Q: The target is a HEAT repeat domain-containing protein from Cyanobacteriota, possibly a single domain of it. Its sequence is: MSFLHLDEYLNKEFSPDNWSDSAVIYALELVQKLTPADWDELKSCWRERPQEWQYRCAEIISDGDSQQAIPLLLEMLETPDDELTLTAADSLRSIEAAKQNLYLNPDVLKRLQVLSQSSSIAQIIVNELLKKLPVRL

The starting nanobody is: EVQLVESGGGLVQAGGSLRLSCAASGFTVSTYGMGWYRQAPGKQRVVVASIFPRGNTLYPDSVKGRFTISRDNAKNTVYLQMNSLKPEDTAVYYCAKLGPMPGSAPDHWGQGTQVTVSS

Predicted complex (target, then binder):
């Protein structure tokens, strides 16, 4: 039932202060307990969740099982929501295991390069993520 | 009311060091992204360091290894330690409050503090 607890928890109304100060800690604990079936439910439902739920999800799953989190974060990169894309990119660059076999399709790469021009923080996030990509040729 | 007050700027010789401070009020620095930005005359304001609630930091390559952002939650203060300063680091340095997510735009700025690095 770890998925249900996480899903309900991410839907709660938190102020930014409350989320960052304390509430995120419990969410991280819930992420650590997700089973493969729980991850499958996350992957099936996240697009239908509110934007704040999606941002919280993208932030915290980087602390979970990397084999499960990486594919989900890659899906989040494909969204038209620039803030979700940047949050997912920041989470991907923080996962140590992601430096191997991390492939981005050309359309995502192009969008990330455009997005990197939107702010100096976005530029750093995108550049750090692109350093993790395997060099081919 | 959110307020950010920078201090610690000044004139320093190339190779020197400075430590900037940003005293915050009206919010808790540990619960948001905080950043140091700089703006040279005629240029855009750009980030040189940021720190987010979980302690992760970001630096552009131009200052990585020389600049360190930190915070003291008990004092509600953010710092920028600047080492090995170069004339190209000359700018007005601003403290900024960001949202908790790294994609969030700055929503409050301090007044800025001048840093001048002489050759």
């Amino acid at each position: 039932m770890s998925f249900l607890h996480l899903d309900e928890y991410l839907n709660k109304e938190f102020s930014p202060d409350n989320w960052s100060d304390s509430a995120v800690i419990y969410a991280l604990e819930l992420v650590q307990k997700l089973t493969p079936a729980d991850w499958d439910e996350l992957k099936s439902c996240w697009r239908e969740r509110p934007q704040e739920w999606q941002y919280r999800c993208a932030e915290i799953i980087s602390d979970g099982d990397s084999q499960q989190a990486i594919p989900l974060l890659l899906e989040m990169l494909e969204t038209p929501d620039d803030e979700l894309t940047l949050t997912a990119a920041d989470s991907l660059r923080s996962i140590e295991a992601a430096k191997q076999n991390l492939y981005l399709n050309p359309d995502v790469l192009k969008r990330l390069q455009v997005l990197s021009q939107s702010s100096s923080i976005a530029q750093i996030i995108v550049n750090e993520l692109l350093k993790k990509l395997p060099v081919r040729l | 009311e959110v307020q950010l007050v920078e201090s610690g700027g000044g004139l320093v010789q190339a190779g020197g060091s400075l430590r900037l401070s940003c005293a915050a009020s009206g919010f808790t620095v540990s619960t948001y992204g905080m950043g140091w930005y700089r703006q040279a005359p005629g240029k855009q304001r750009v980030v040189v360091a940021s720190i987010f609630p979980r302690g992760n930091t970001l630096y552009p390559d131009s200052v990585k290894g020389r600049f360190t952002i930190s915070r003291d939650n008990a004092k509600n203060t953010v710092y920028l330690q600047m080492n090995s300063l170069k004339p190209e680091d000359t700018a007005v340095y601003y403290c900024a409050k960001l949202g908790p997510m790294p994609g969030s735009a700055p929503d409050h700025w301090g007044q800025g503090t001048q840093v001048t690095v002489s050759s």

What is the site like?

A: It is mostly helical, with acidic side chains and a nonpolar stretch comprising Ile121, Ile124 and Ile125. Numbering is sequential along each chain and follows no antibody scheme. All structures and outcomes here are computed, not measured.

Q: What comes of aspartate in place of the binder's Arg54, in CDR2, with serine in place of Leu98, in CDR3?

A: A large predicted loss. Arg54 originally touches target Leu28, hydrogen-bonds to the Glu59 backbone and forms a salt bridge with Asp63, while Leu98 meets target Ile121. The mutant cannot be placed reliably. Charge repulsion is plausible, but either replacement could be responsible.

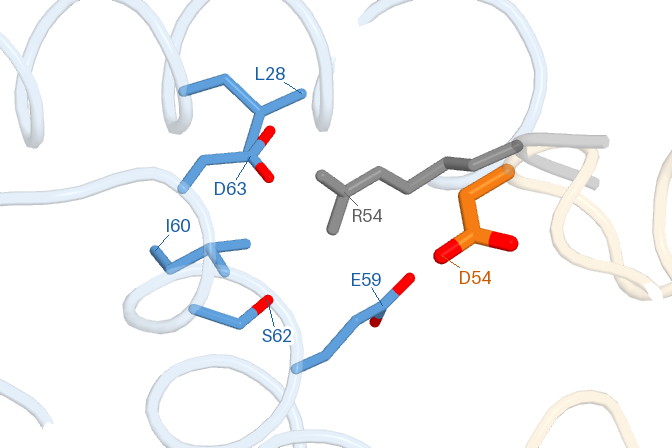
Aspartate (orange) in place of Arg54 (gray), with target residues including Leu28, Glu59 and Asp63 in blue. These views use one predicted model apiece and draw its polar contacts as dashes; the discussion ignores those that don't recur across predictions.

Q: And arginine in place of Thr31, in CDR1?

A: It is predicted to be neutral. Threonine's hydrogen bond to target Asp17 gives way to salt bridges with Asp17 and Asp21, which may only repay the cost of immobilizing a long side chain.

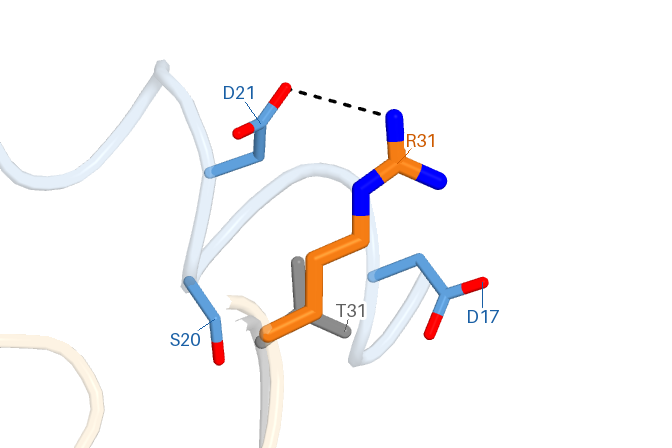
Arginine in place of Thr31, near target Asp17, Ser20 and Asp21.

Q: What about serine in place of Thr31?

A: Predicted affinity is higher, and this mutant becomes the running best. Serine still hydrogen-bonds to target Asp17, adds a bond to its backbone and touches Pro16, giving up Ser20 and Asp21. Shedding the methyl group may let the hydroxyl settle better.

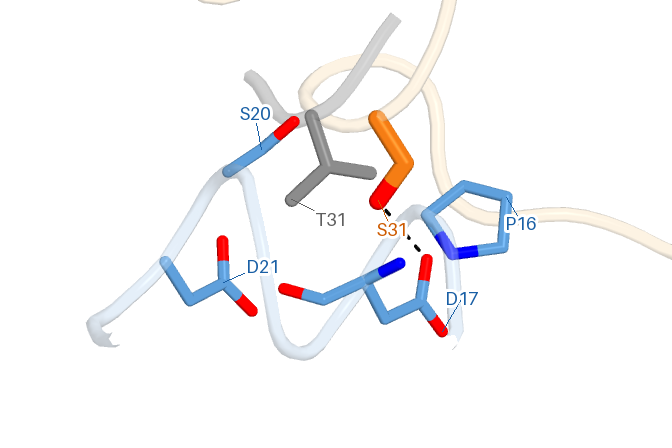
Serine in place of Thr31, near target Pro16, Asp17, Ser20 and Asp21.

Q: With Ser31 kept, how does arginine in place of Gly103, in CDR3, fare?

A: Predicted affinity is essentially unchanged. Glycine only grazes the target, whereas arginine pairs with its Glu83 and Asp90 and reaches Leu86, Thr87, Ile121 and Ile125. Binder Met101 and Pro102 lose contacts, perhaps cancelling the benefit.

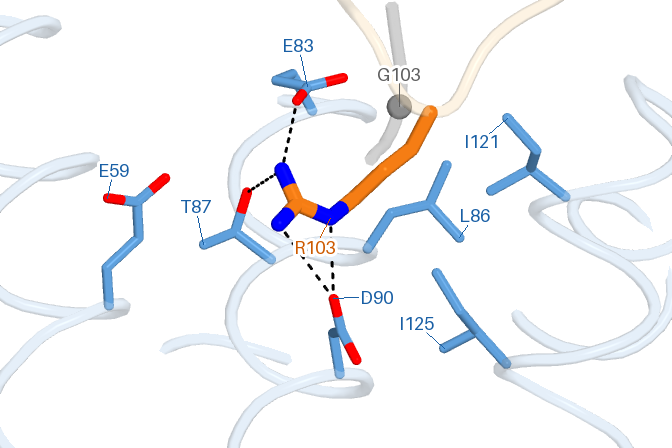
Arginine in place of Gly103, near target Glu83, Leu86, Thr87 and Asp90.

Q: And glutamate in place of Leu58, in CDR2?

A: It is predicted to be strongly deleterious. Leucine rests against target Arg93, Ile124 and Ile125, and no dependable arrangement emerges for the mutant. A charge probably sits poorly against those isoleucines.

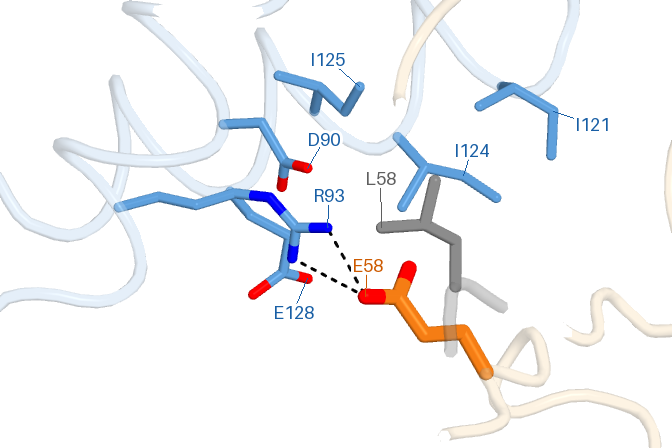
Glutamate in place of Leu58, with target Arg93, Ile124 and Ile125.

Q: What does methionine in place of Gly103 do?

A: The prediction is neutral. Methionine adds packing against target Leu86 and Asp90 and a backbone hydrogen bond to Glu83. Binder Pro102 again leaves target Asp90, so contacts may simply be traded.

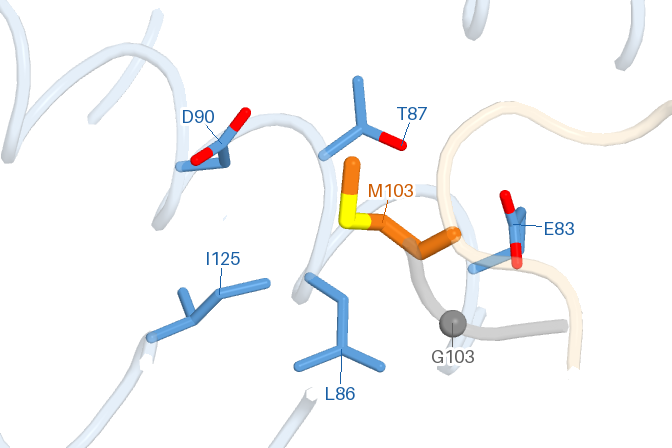
Methionine in place of Gly103, near target Glu83, Leu86 and Asp90.

Q: How about threonine in place of Leu58?

A: It is predicted to impair binding. Of leucine's target partners only Ile124 remains, and binder Ser50 takes over from Leu98 against target Ile121. Threonine seems too short to cover the patch.

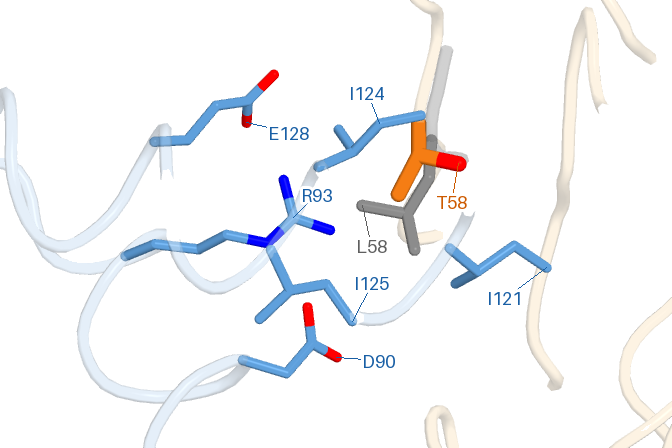
Threonine in place of Leu58, with target Arg93, Ile121, Ile124 and Ile125.

Q: What of tryptophan in place of Arg54, with isoleucine in place of Leu98?

A: Predicted affinity is much lower. Isoleucine preserves the contact with target Ile121, but tryptophan only leans on target Glu59, without arginine's hydrogen bond or salt bridge. That suggests position 54 as the cause, though this mutant does not isolate it.

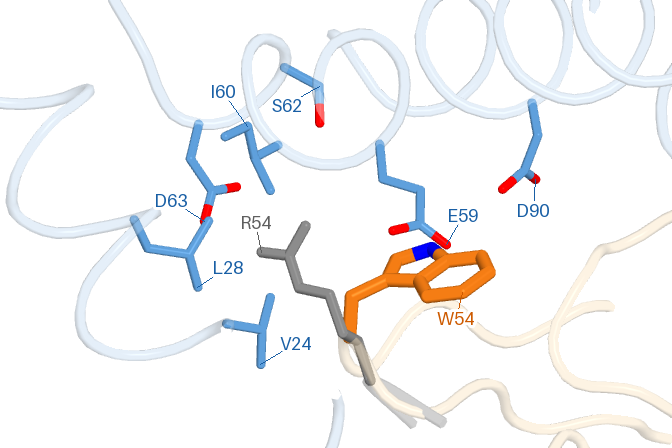
Tryptophan in place of Arg54, with target Leu28, Glu59 and Asp63.

Q: And phenylalanine in place of the binder's Tyr59, in CDR2?

A: It is predicted to be neutral. Either ring merely brushes target Ile124 and Glu128, so the hydroxyl appears dispensable.

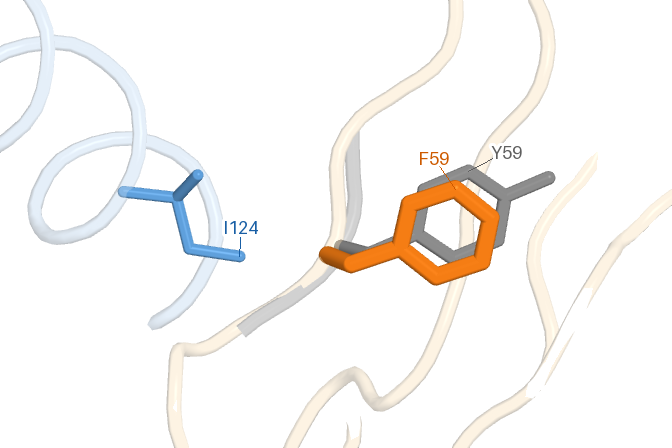
Phenylalanine in place of Tyr59, near target Ile124.

Q: What follows from aspartate in place of Leu98?

A: A predicted loss. The contact with target Ile121 disappears, aspartate finds no lasting partner, and the nanobody sits differently. A nonpolar residue here may help hold the original orientation.

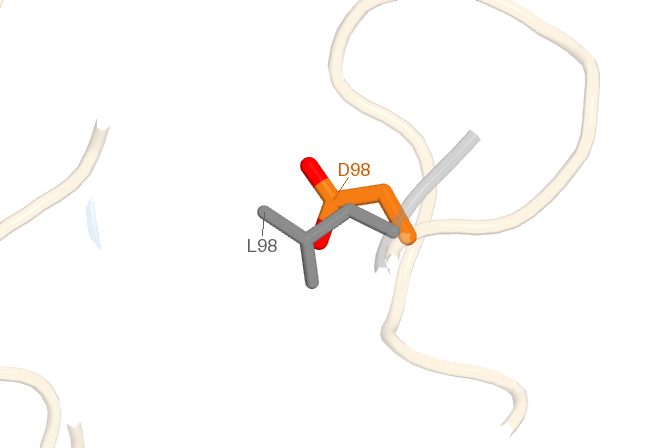
Aspartate in place of Leu98, with the old binder laid onto the new pose.

Q: How about arginine in place of Thr28, in CDR1, with leucine in place of Pro102, in CDR3?

A: The pair is predicted to improve binding and joins the running best. Threonine's hydrogen bond to target Asp17 becomes salt bridges with Asp17 and Asp21. Where proline touches target Asp90 and Ile125, leucine meets Leu86 and Ile125, and its backbone hydrogen-bonds to Glu83 and Ser119. Unlike proline, leucine has a backbone NH to donate, which may help, but neither replacement can be credited alone.

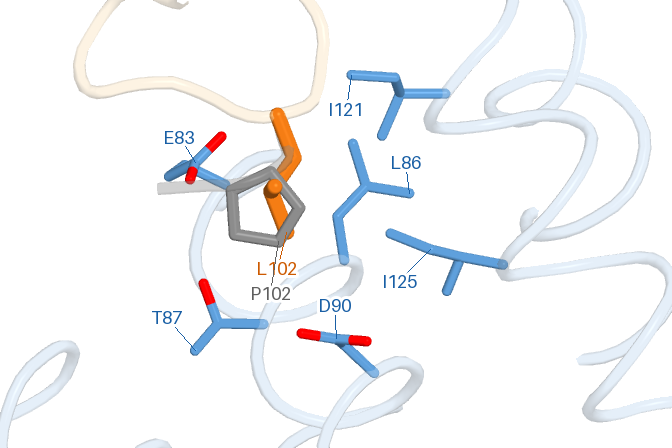
Leucine in place of Pro102, near target Glu83, Leu86, Asp90 and Ile125.

Q: From there, what of valine in place of Ser30, in CDR1, with tryptophan in place of Arg54?

A: A large predicted loss. Position 30 only skims target Ser20 and Asp21 either way, while tryptophan again rests on target Glu59 and forfeits the Asp63 salt bridge. Losing arginine is the likelier cause.

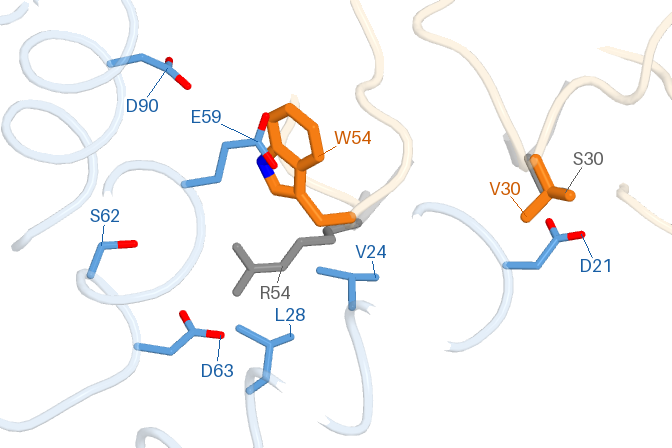
Tryptophan in place of Arg54 and valine in place of Ser30, with target Asp21, Glu59 and Asp63.

Q: And serine in place of Gly99, in CDR3?

A: It is predicted to be beneficial and is carried forward. Neither residue holds a lasting target contact. Binder Met101 regains an earlier contact with target Tyr55, hinting at an effect on loop shape, but direct contacts do not explain the gain.

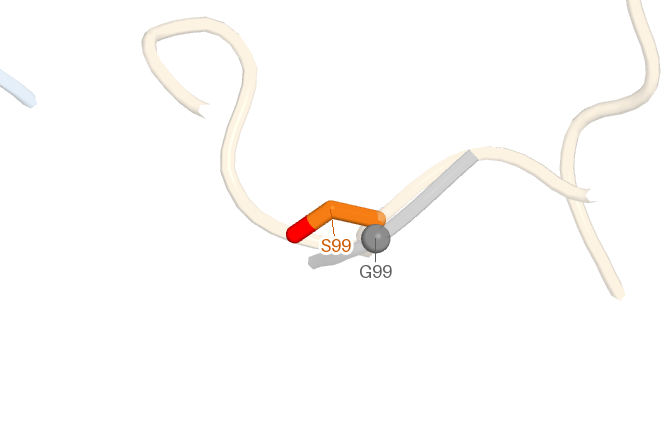
Serine in place of Gly99, with no target residue close enough to draw.

Q: What does asparagine in place of Tyr59 do?

A: Predicted affinity stays about level. Asparagine, like tyrosine, scarcely reaches target Ile124 and Glu128, so even the ring seems unnecessary.

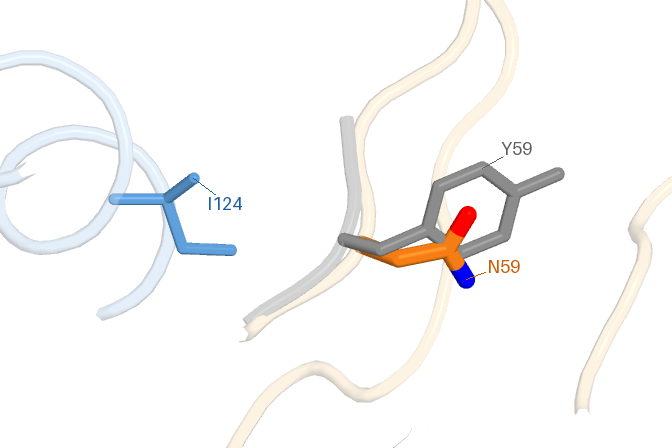
Asparagine in place of Tyr59, near target Ile124.

Q: What about glutamine in place of both Phe52 and Leu58, in CDR2?

A: This mutant is predicted to impair binding severely. Position 52 all but loses target Ile121. Gln58 touches target Ile121 and Ile124 but gives up Arg93 and Ile125, and binder Val47 loses its backbone hydrogen bond to target Ser120. Polar amides probably cover this nonpolar surface poorly, though their separate effects are unknown.

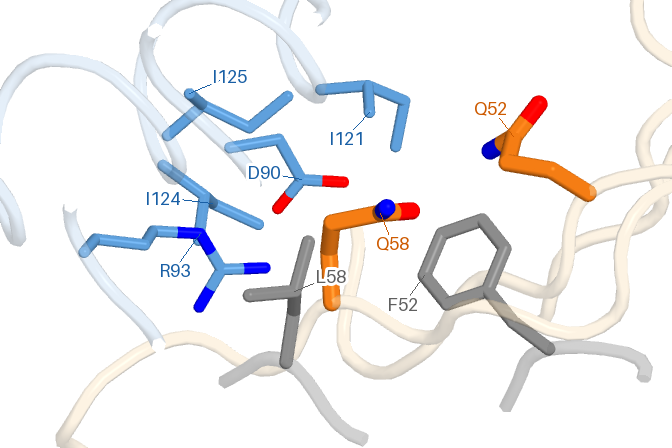
Glutamine in place of Phe52 and Leu58, with target Arg93, Ile121, Ile124 and Ile125.

Q: And phenylalanine in place of Tyr59, with isoleucine in place of Leu102?

A: Together they are predicted to be neutral. Position 59 stays peripheral. Isoleucine keeps leucine's contacts with target Glu83, Leu86, Asp90 and Ile125, losing the Ser119 bond but adding Thr87, apparently an even exchange.

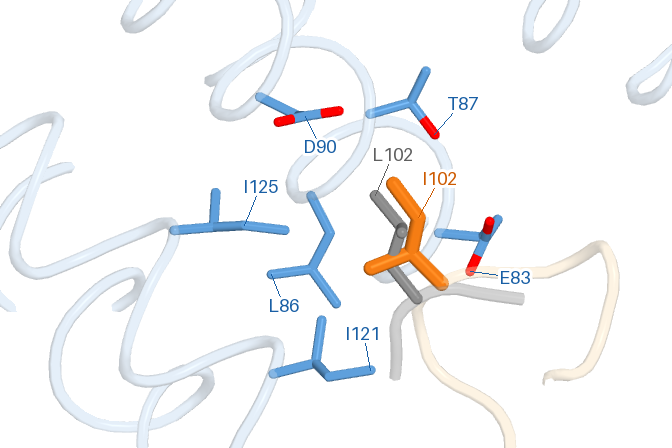
Isoleucine in place of Leu102, near target Glu83, Leu86, Thr87 and Ile125.

Q: How does phenylalanine in place of Tyr59 fare alone on this running best?

A: Again there is no appreciable predicted change, and contact with target Ile124 and Glu128 remains marginal.

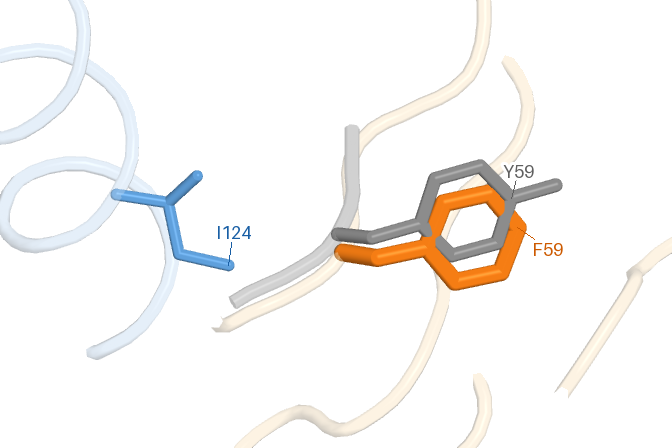
Phenylalanine in place of Tyr59, beside target Ile124.

Q: And asparagine in place of Arg54?

A: Predicted affinity is lower. Arginine reaches target Leu28 and Asp63, whereas the shorter, uncharged asparagine holds on to nothing consistently. As a lone replacement, it supports the inference that arginine's reach and charge matter.

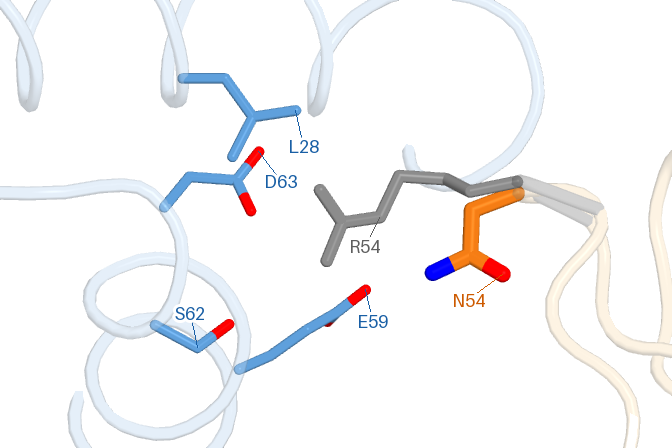
Asparagine in place of Arg54, with target Leu28, Glu59 and Asp63.

Q: Which design is best overall?

A: The one with arginine in place of Thr28, serine in place of Thr31 and of Gly99, and leucine in place of Pro102. Its predicted affinity is far higher than the starting design's, and its interface is modelled with confidence. Its sequence is: EVQLVESGGGLVQAGGSLRLSCAASGFRVSSYGMGWYRQAPGKQRVVVASIFPRGNTLYPDSVKGRFTISRDNAKNTVYLQMNSLKPEDTAVYYCAKLSPMLGSAPDHWGQGTQVTVSS

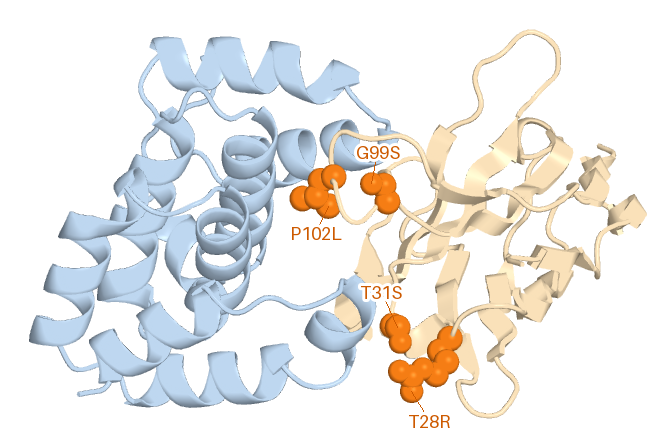
The whole final complex, with the target pale blue, the binder pale orange and side chains that differ from the start as orange spheres.

Q: What does this target want from a binder?

A: The predictions favor positive or hydrogen-bonding groups facing its acidic residues: binder Arg54 at target Asp63, and the small Ser31 near target Asp17 and Asp21. They also favor nonpolar cover for the target's Ile121, Ile124 and Ile125, supplied by binder Leu58 and Phe52, with Val47 and Pro60 from the framework.

Binder Arg28, facing target Asp21, and Leu102, facing target Leu86 and Ile125, are favored as a pair, and isoleucine appears acceptable at 102. Serine is favored at binder position 99, perhaps indirectly, while position 59 is tolerant and larger side chains at 103 bring no predicted gain.

The predictions argue against giving up the binder's Arg54, putting short, polar or acidic residues at 58, or placing an acid at 98.